Q: The target is an NlpC/P60 family protein from Enterobacterales: STSEQQETGKSISRAQLRTGDLVLFRAGSTGRHVGIYLGNNQFVHASTSSGLTISSMDEPYWKKRYNEARRVLSRS

The starting binder is a nanobody, numbered sequentially along its chain: QLQLVESGGGLVQAGGSLRLSCTASGSADLVGWFRQGPGKEREFVAYIRWSSGSTYYADSVKGRFTISRDNAKNTLYLQMNSLKSEDTAVYYCAALEETDDPTTVWGKGTRVTVSS

The predicted pose of the binder on its target:
Amino acid sequence: STSEQQETGKSISRAQLRTGDLVLFRAGSTGRHVGIYLGNNQFVHASTSSGLTISSMDEPYWKKRYNEARRVLSRS
Amino acid sequence: QLQLVESGGGLVQAGGSLRLSCTASGSADLVGWFRQGPGKEREFVAYIRWSSGSTYYADSVKGRFTISRDNAKNTLYLQMNSLKSEDTAVYYCAALEETDDPTTVWGKGTRVTVSS
């Protein structure tokens, strides 16, 4: 293969989630909805109608739609 | 590429105040602050949805910290009042960059030391 490779994030298991990781769900009009993990199974995300929404990954709606998590490597 | 640059950190006595700034080189809607204290895991501080002004705060900082924005300067602020030694940390600005391959953009951090 001759394709260029760039890493923009590392796939993270749900058990390894830490504050600041991206959480992705199969939801919304595009089939993908993104939030930022806050700890304690909570994440922050934008609502389609207004404002910020804090939701729990344990709520049935989000639990059923959970896809993956990613960690962006920080640089010094 | 979106870049975030924090400033405003320093040494302050307990009970004092400090304002942090985060200047963005581009547009971001979901922007906020995290911090990492000595020997601790990174923790959430405050978030703002830029388009609406809606905010959310960690319980440990509610009533003491205020997140705000200045659209003309493309700058996010964190006003920190009634500072405690427990607030000592490196503070990071972070933004969700929503593209086909979404990511989080992090600043380099600014150090806040609260002396007793």

A: Every structure and binding outcome here is a prediction from modelled complexes, not a measurement.

Q: Tell me whether the Arg49Lys+Thr104Lys variant gains or loses affinity.

A: It loses predicted affinity, so the starting design remains the reference, the best so far. Binder Arg49 lies against target Ala46, Gly51 and Leu52 and hydrogen-bonds to the backbone of Ser47 and Gly51, while binder Thr104 grazes target Gly20, Leu22 and Val72. The variant cannot be placed reliably, so neither lysine can be singled out.

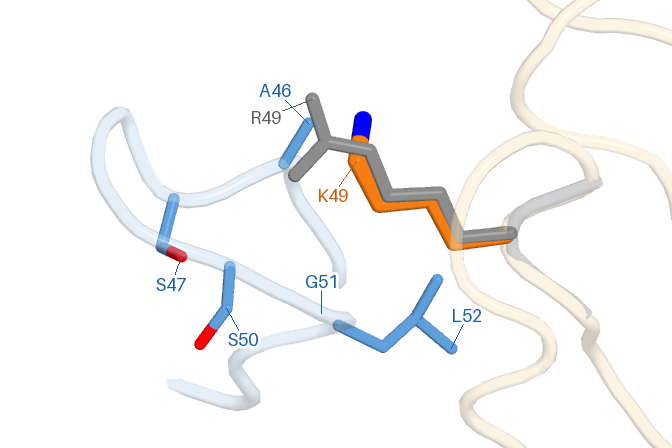
Arg49Lys overlaid on the reference pose, old side chain gray and new orange, with target Ala46, Ser47, Gly51 and Leu52 in blue. In every panel, a dashed line is a polar contact in that particular model; the text counts only contacts that most of the models share.

Q: Does Leu96Gly reduce binding?

A: Yes, predicted binding falls sharply. Binder Leu96 rests on target Val34. Glycine probably gives up that hydrophobic contact and loosens the backbone, though the variant's pose is uncertain.

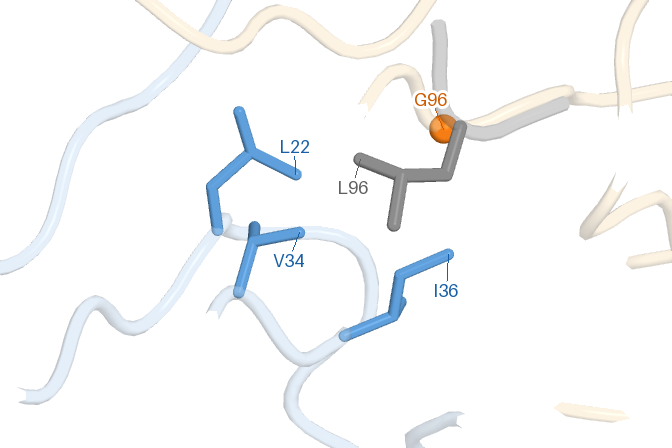
Leu96Gly with target Leu22, Val34 and Ile36.

Q: Is the Pro102Asn variant a stronger binder?

A: No, it is predicted to be much weaker. Binder Pro102 sits against target Arg32 and Val34. Its ring may both supply nonpolar surface and brace the loop, but there is no dependable model of where asparagine goes.

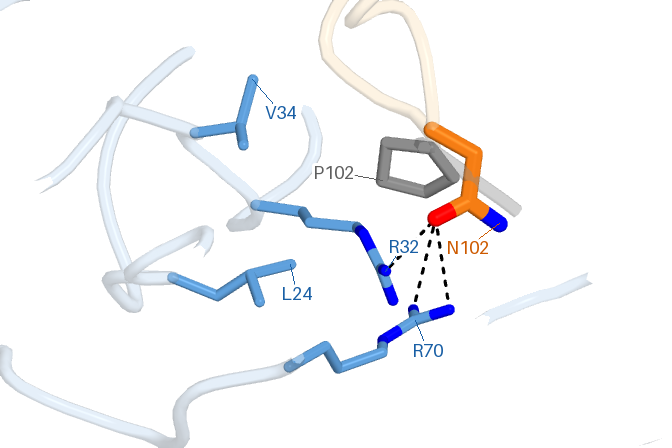
Pro102Asn with target Leu24, Arg32, Val34 and Arg70.

Q: Would ordering Tyr47Arg+Pro102Ile give me a better binder than I have now?

A: No, a far worse one is expected, and its placement is unresolved. Arginine brings a charge to where binder Tyr47 meets the target's hydrophobic Ile36 and Val44, and isoleucine removes proline's backbone constraint. Either could be responsible.

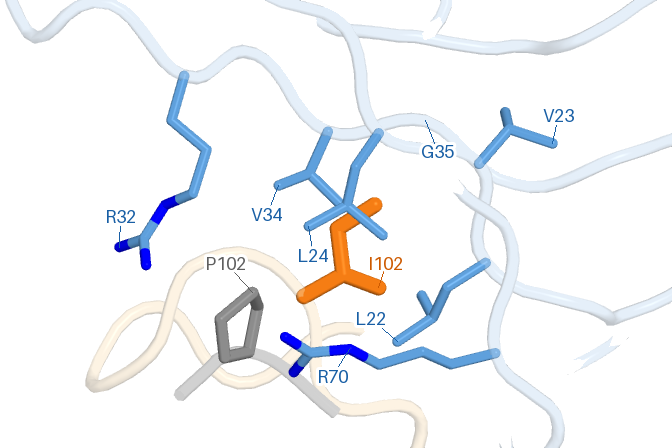
Pro102Ile overlaid on the reference pose, with target Leu22, Arg32, Val34 and Arg70.

Q: Does Arg49Tyr+Thr103Ser gain or lose affinity?

A: It loses affinity in the prediction. Tyrosine still covers target Ala46, Gly51 and Leu52 but lacks arginine's backbone hydrogen bonds, a plausible cost. Binder position 103 only skims the target with either residue. Elsewhere, binder Ser54 and Tyr56 lose touch with target Leu52 and Leu38, respectively.

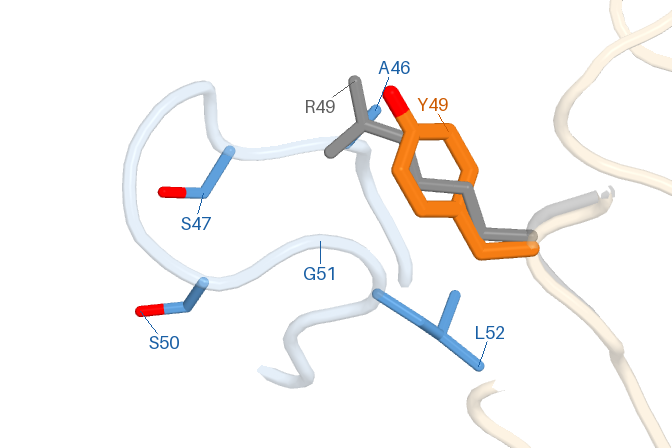
Arg49Tyr with target Ala46, Ser47, Gly51 and Leu52.

Q: Does Ser52His+Thr104Met reduce binding?

A: No, it increases predicted binding and becomes the reference. Both original residues hardly reach the target. Now binder His52 lies against target Ser50 and Gly51, and binder Met104 against the hydrophobic patch of target Leu22, Ile36 and Val72. Binder Trp106 also picks up target Ser74, while binder Tyr47 leaves target Val44. The larger side chains probably fill unused space, though their contributions cannot be separated.

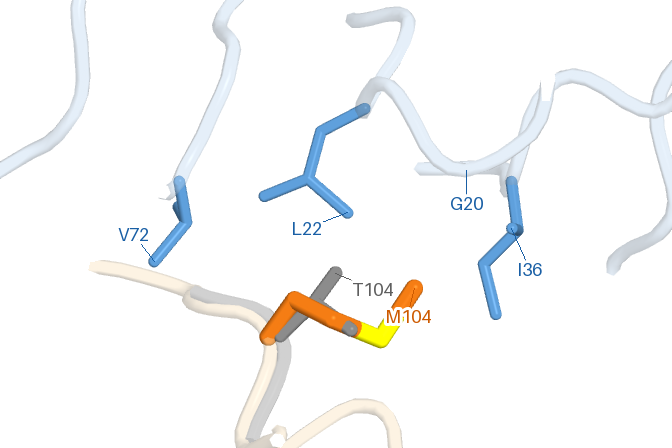
Thr104Met with target Gly20, Leu22, Ile36 and Val72.

Q: Is the Arg49His variant stronger than this reference?

A: No, it is computed to be weaker. Histidine keeps contact with target Ala46 and Gly51 but loses Leu52 and the backbone hydrogen bonds to Ser47 and Gly51. In this setting, nothing appears to make up for its shorter reach.

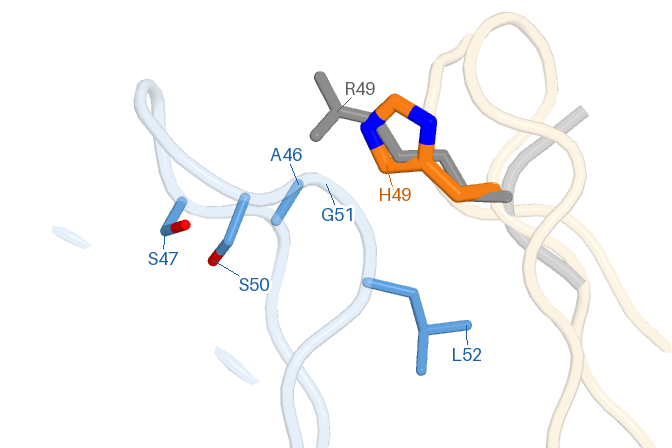
Arg49His with target Ala46, Ser47, Gly51 and Leu52.

Q: Would Tyr56His give me a better binder?

A: No, an equivalent one is predicted, so the reference stays. Binder Tyr56 touches target Leu38 and Ile54. Histidine keeps target Ile54 and trades Leu38 for contact with Leu52 and a hydrogen bond to its backbone, apparently an even exchange.

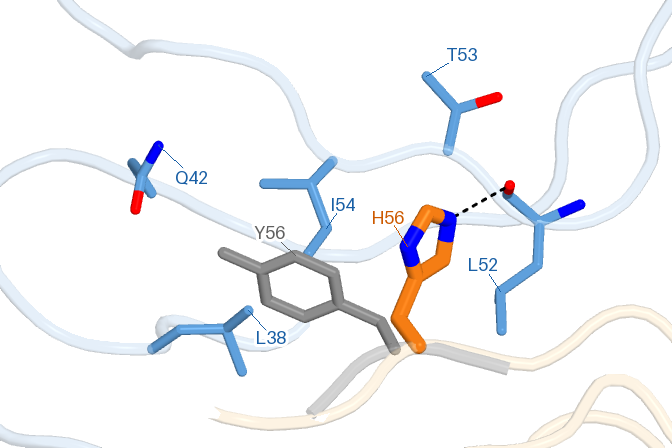
Tyr56His with target Leu38, Leu52 and Ile54.

Q: Tell me whether Leu30Met gains or loses affinity.

A: It gains predicted affinity and is carried forward. Binder Leu30 rests only on target His45, whereas methionine also reaches Val44, Ala46 and Leu52. This lone substitution earns the credit, probably because a longer, flexible chain follows the largely nonpolar surface of these strands more closely.

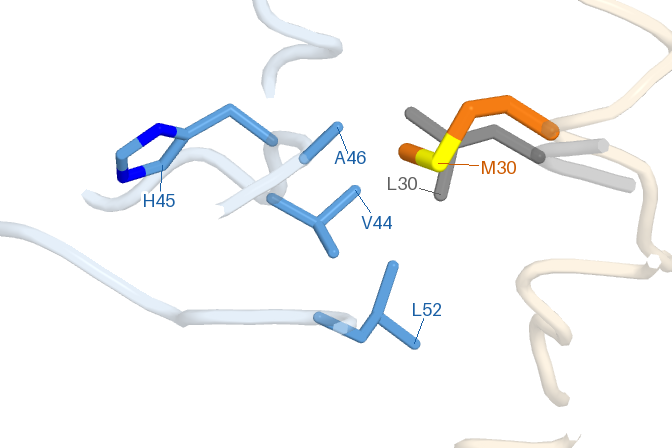
Leu30Met with target Val44, His45, Ala46 and Leu52.

Q: Does Asp101Gln+Met104Phe reduce binding?

A: Yes, modelled binding drops steeply. Binder Asp101 forms a salt bridge with target Arg70, while glutamine merely brushes target Thr8 and Arg32. Phenylalanine meets the same patch as methionine, but binder Leu96 shifts from target Leu22 to Ile36, and binder Pro102 loses a backbone hydrogen bond to target Arg70. The lost charge pair, crowding by the ring, or both could matter.

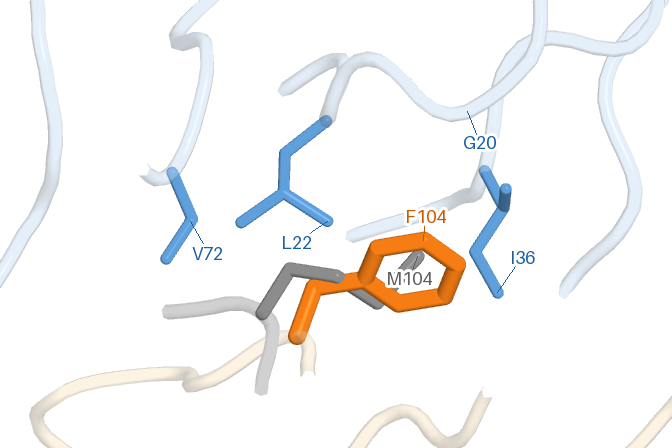
Met104Phe with target Gly20, Leu22, Ile36 and Val72.

Q: Is Arg49Tyr+Ser54Arg a stronger binder?

A: No, it is predicted to be far weaker. Tyrosine again preserves the packing of binder Arg49 without its hydrogen bonds. At binder position 54, contact with target Gly51 gives way to a hydrogen bond to the backbone of target Ser50, which seems not to compensate. Binder Trp106 also loses its hydrogen bond to the backbone of target Val72.

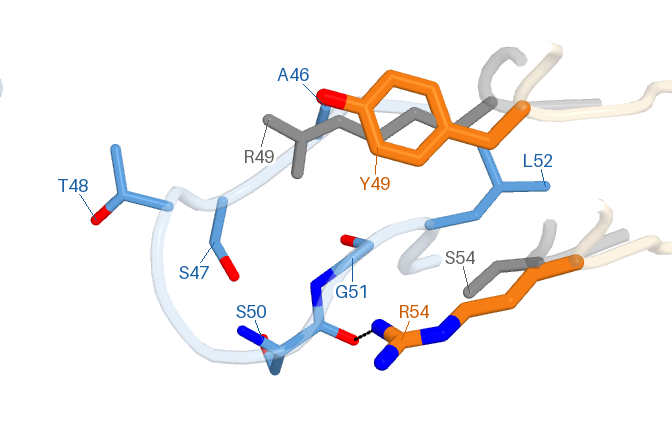
Arg49Tyr+Ser54Arg with target Ala46, Ser47, Ser50, Gly51 and Leu52.

Q: Would ordering Tyr56Phe+Asp101Trp get me a better binder?

A: No, predicted binding is about equal, and neither substitution is kept. Binder Tyr56 now contacts target Ile54, and phenylalanine adds Leu38. Tryptophan replaces the salt bridge with packing against target Thr8 and Arg70. The charge pair therefore looks dispensable, at least when other contacts are added.

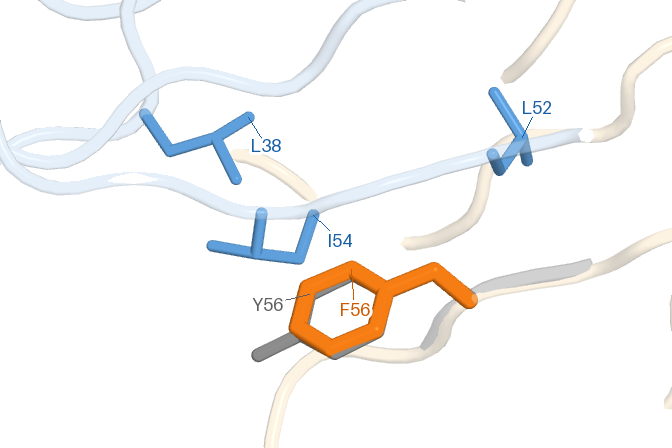
Tyr56Phe with target Leu38, Leu52 and Ile54.

Q: Does His52Glu+Met104His gain or lose affinity?

A: Neither; computed affinity is roughly unchanged, and the reference stands. Glutamate stays against target Gly51 and adds a hydrogen bond to the backbone of target Leu52. Binder His104 keeps target Leu22 and Ile36, gives up Val72 and hydrogen-bonds to the Gly20 backbone. These bonds may offset losses elsewhere, including binder Arg49's bond to target Gly51 and binder Leu96's contact with target Leu22.

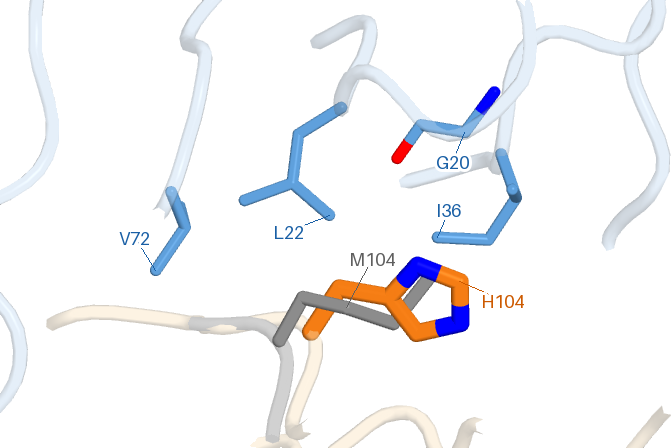
Met104His with target Gly20, Leu22, Ile36 and Val72.

Q: Does Ile48Arg+Arg49Ser reduce binding?

A: Yes, the predicted loss is large. Of binder Arg49's contacts, serine retains only target Leu52. Binder position 48 scarcely meets the target either way, but it usually faces a nanobody's core, where a charge could disturb the fold. New contacts from binder Met30 to target Ile36 and binder Tyr47 to target Val44 appear insufficient.

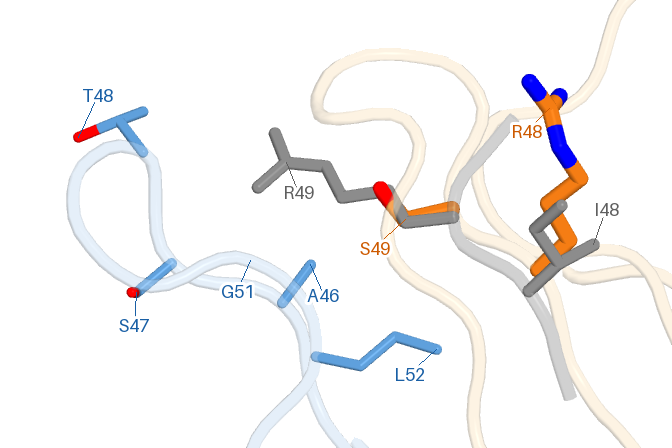
Ile48Arg+Arg49Ser with target Ala46, Ser47, Gly51 and Leu52.

Q: Is the Tyr47Met+Arg49His variant a stronger binder?

A: Yes, it is predicted to be stronger and becomes the reference. Binder position 47 moves from target Ile36 to Val44 and Leu52, while binder Met30 takes over target Ile36. Binder His49 lacks arginine's hydrogen bonds but touches target Ala46, Gly51 and, this time, Leu52. Since Arg49His alone fares worse, its neighbors probably matter: binder Met47, the Met30 adopted in between, or both.

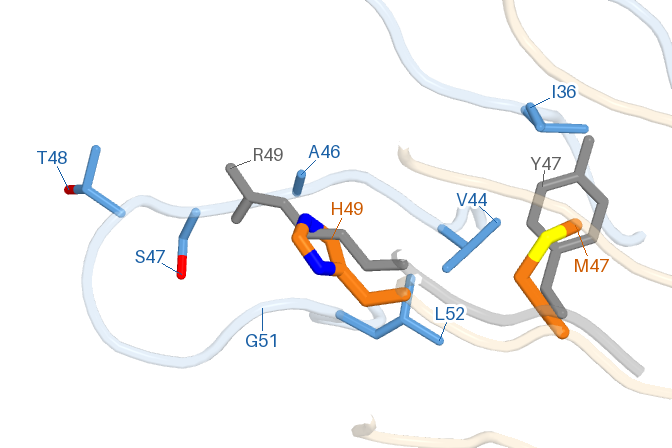
Tyr47Met+Arg49His with target Ile36, Val44, Ala46, Gly51 and Leu52.

Q: Would Ser54Met give me a better binder than I have now?

A: No, a worse one is expected, so serine stays. In this reference, binder Ser54 hydrogen-bonds to the backbone of target Leu52. Methionine only grazes target Ser50, Gly51 and Leu52, apparently surrendering that bond for little packing.

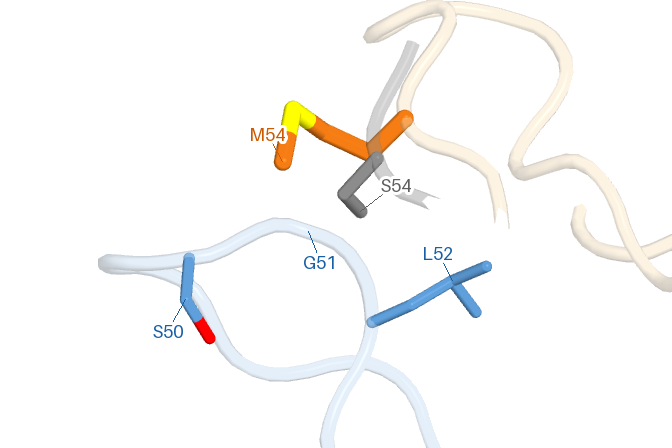
Ser54Met with target Ser50, Gly51 and Leu52.

Q: Which design is best overall?

A: Leu30Met+Tyr47Met+Arg49His+Ser52His+Thr104Met, which has a confidently modelled interface and far better predicted binding than the start: QLQLVESGGGLVQAGGSLRLSCTASGSADMVGWFRQGPGKEREFVAMIHWSHGSTYYADSVKGRFTISRDNAKNTLYLQMNSLKSEDTAVYYCAALEETDDPTMVWGKGTRVTVSS

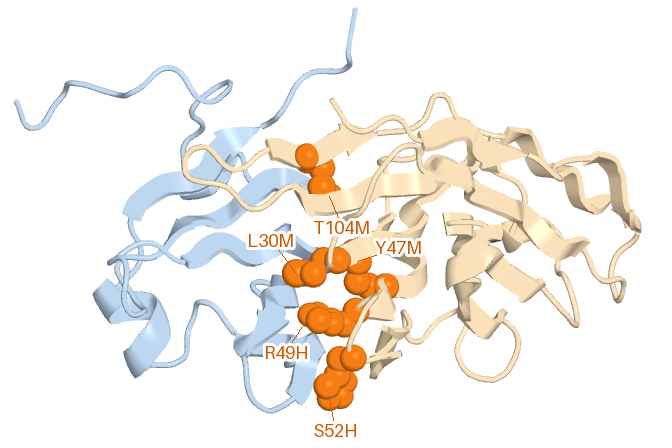
The final complex, target pale blue and binder pale orange, with side chains that differ from the start as orange spheres.

Q: What does this target want from a binder?

A: The predictions favor flexible hydrophobic side chains over its strands. Binder Met30, the only gain isolated to one substitution, spans target Ile36, Val44, His45, Ala46 and Leu52. Binder Met47 joins it on target Val44 and Leu52, and binder Met104 covers target Leu22, Ile36 and Val72.

Around target Gly51 and Leu52, they favor polar residues that fit closely. Binder position 49 suits arginine, or histidine alongside Met30 and Met47, with histidine at binder position 52 and a small hydrogen-bonding serine at 54. Binder Leu96 and Pro102 are best kept against target Val34, and binder position 56 accepts several aromatic rings beside target Ile54. Binder Phe34, Phe44, Glu98, Asp100 and Trp106 also make contact, but no variant tests them.

The predictions argue against glycine at binder position 96, replacing Pro102, and long side chains at 54. Lysine, tyrosine or serine at 49 and lysine or phenylalanine at 104 also fare poorly, though only paired variants test them. Giving up a hydrogen bond, or binder Asp101's salt bridge to target Arg70, seems affordable only when enough new contact takes its place.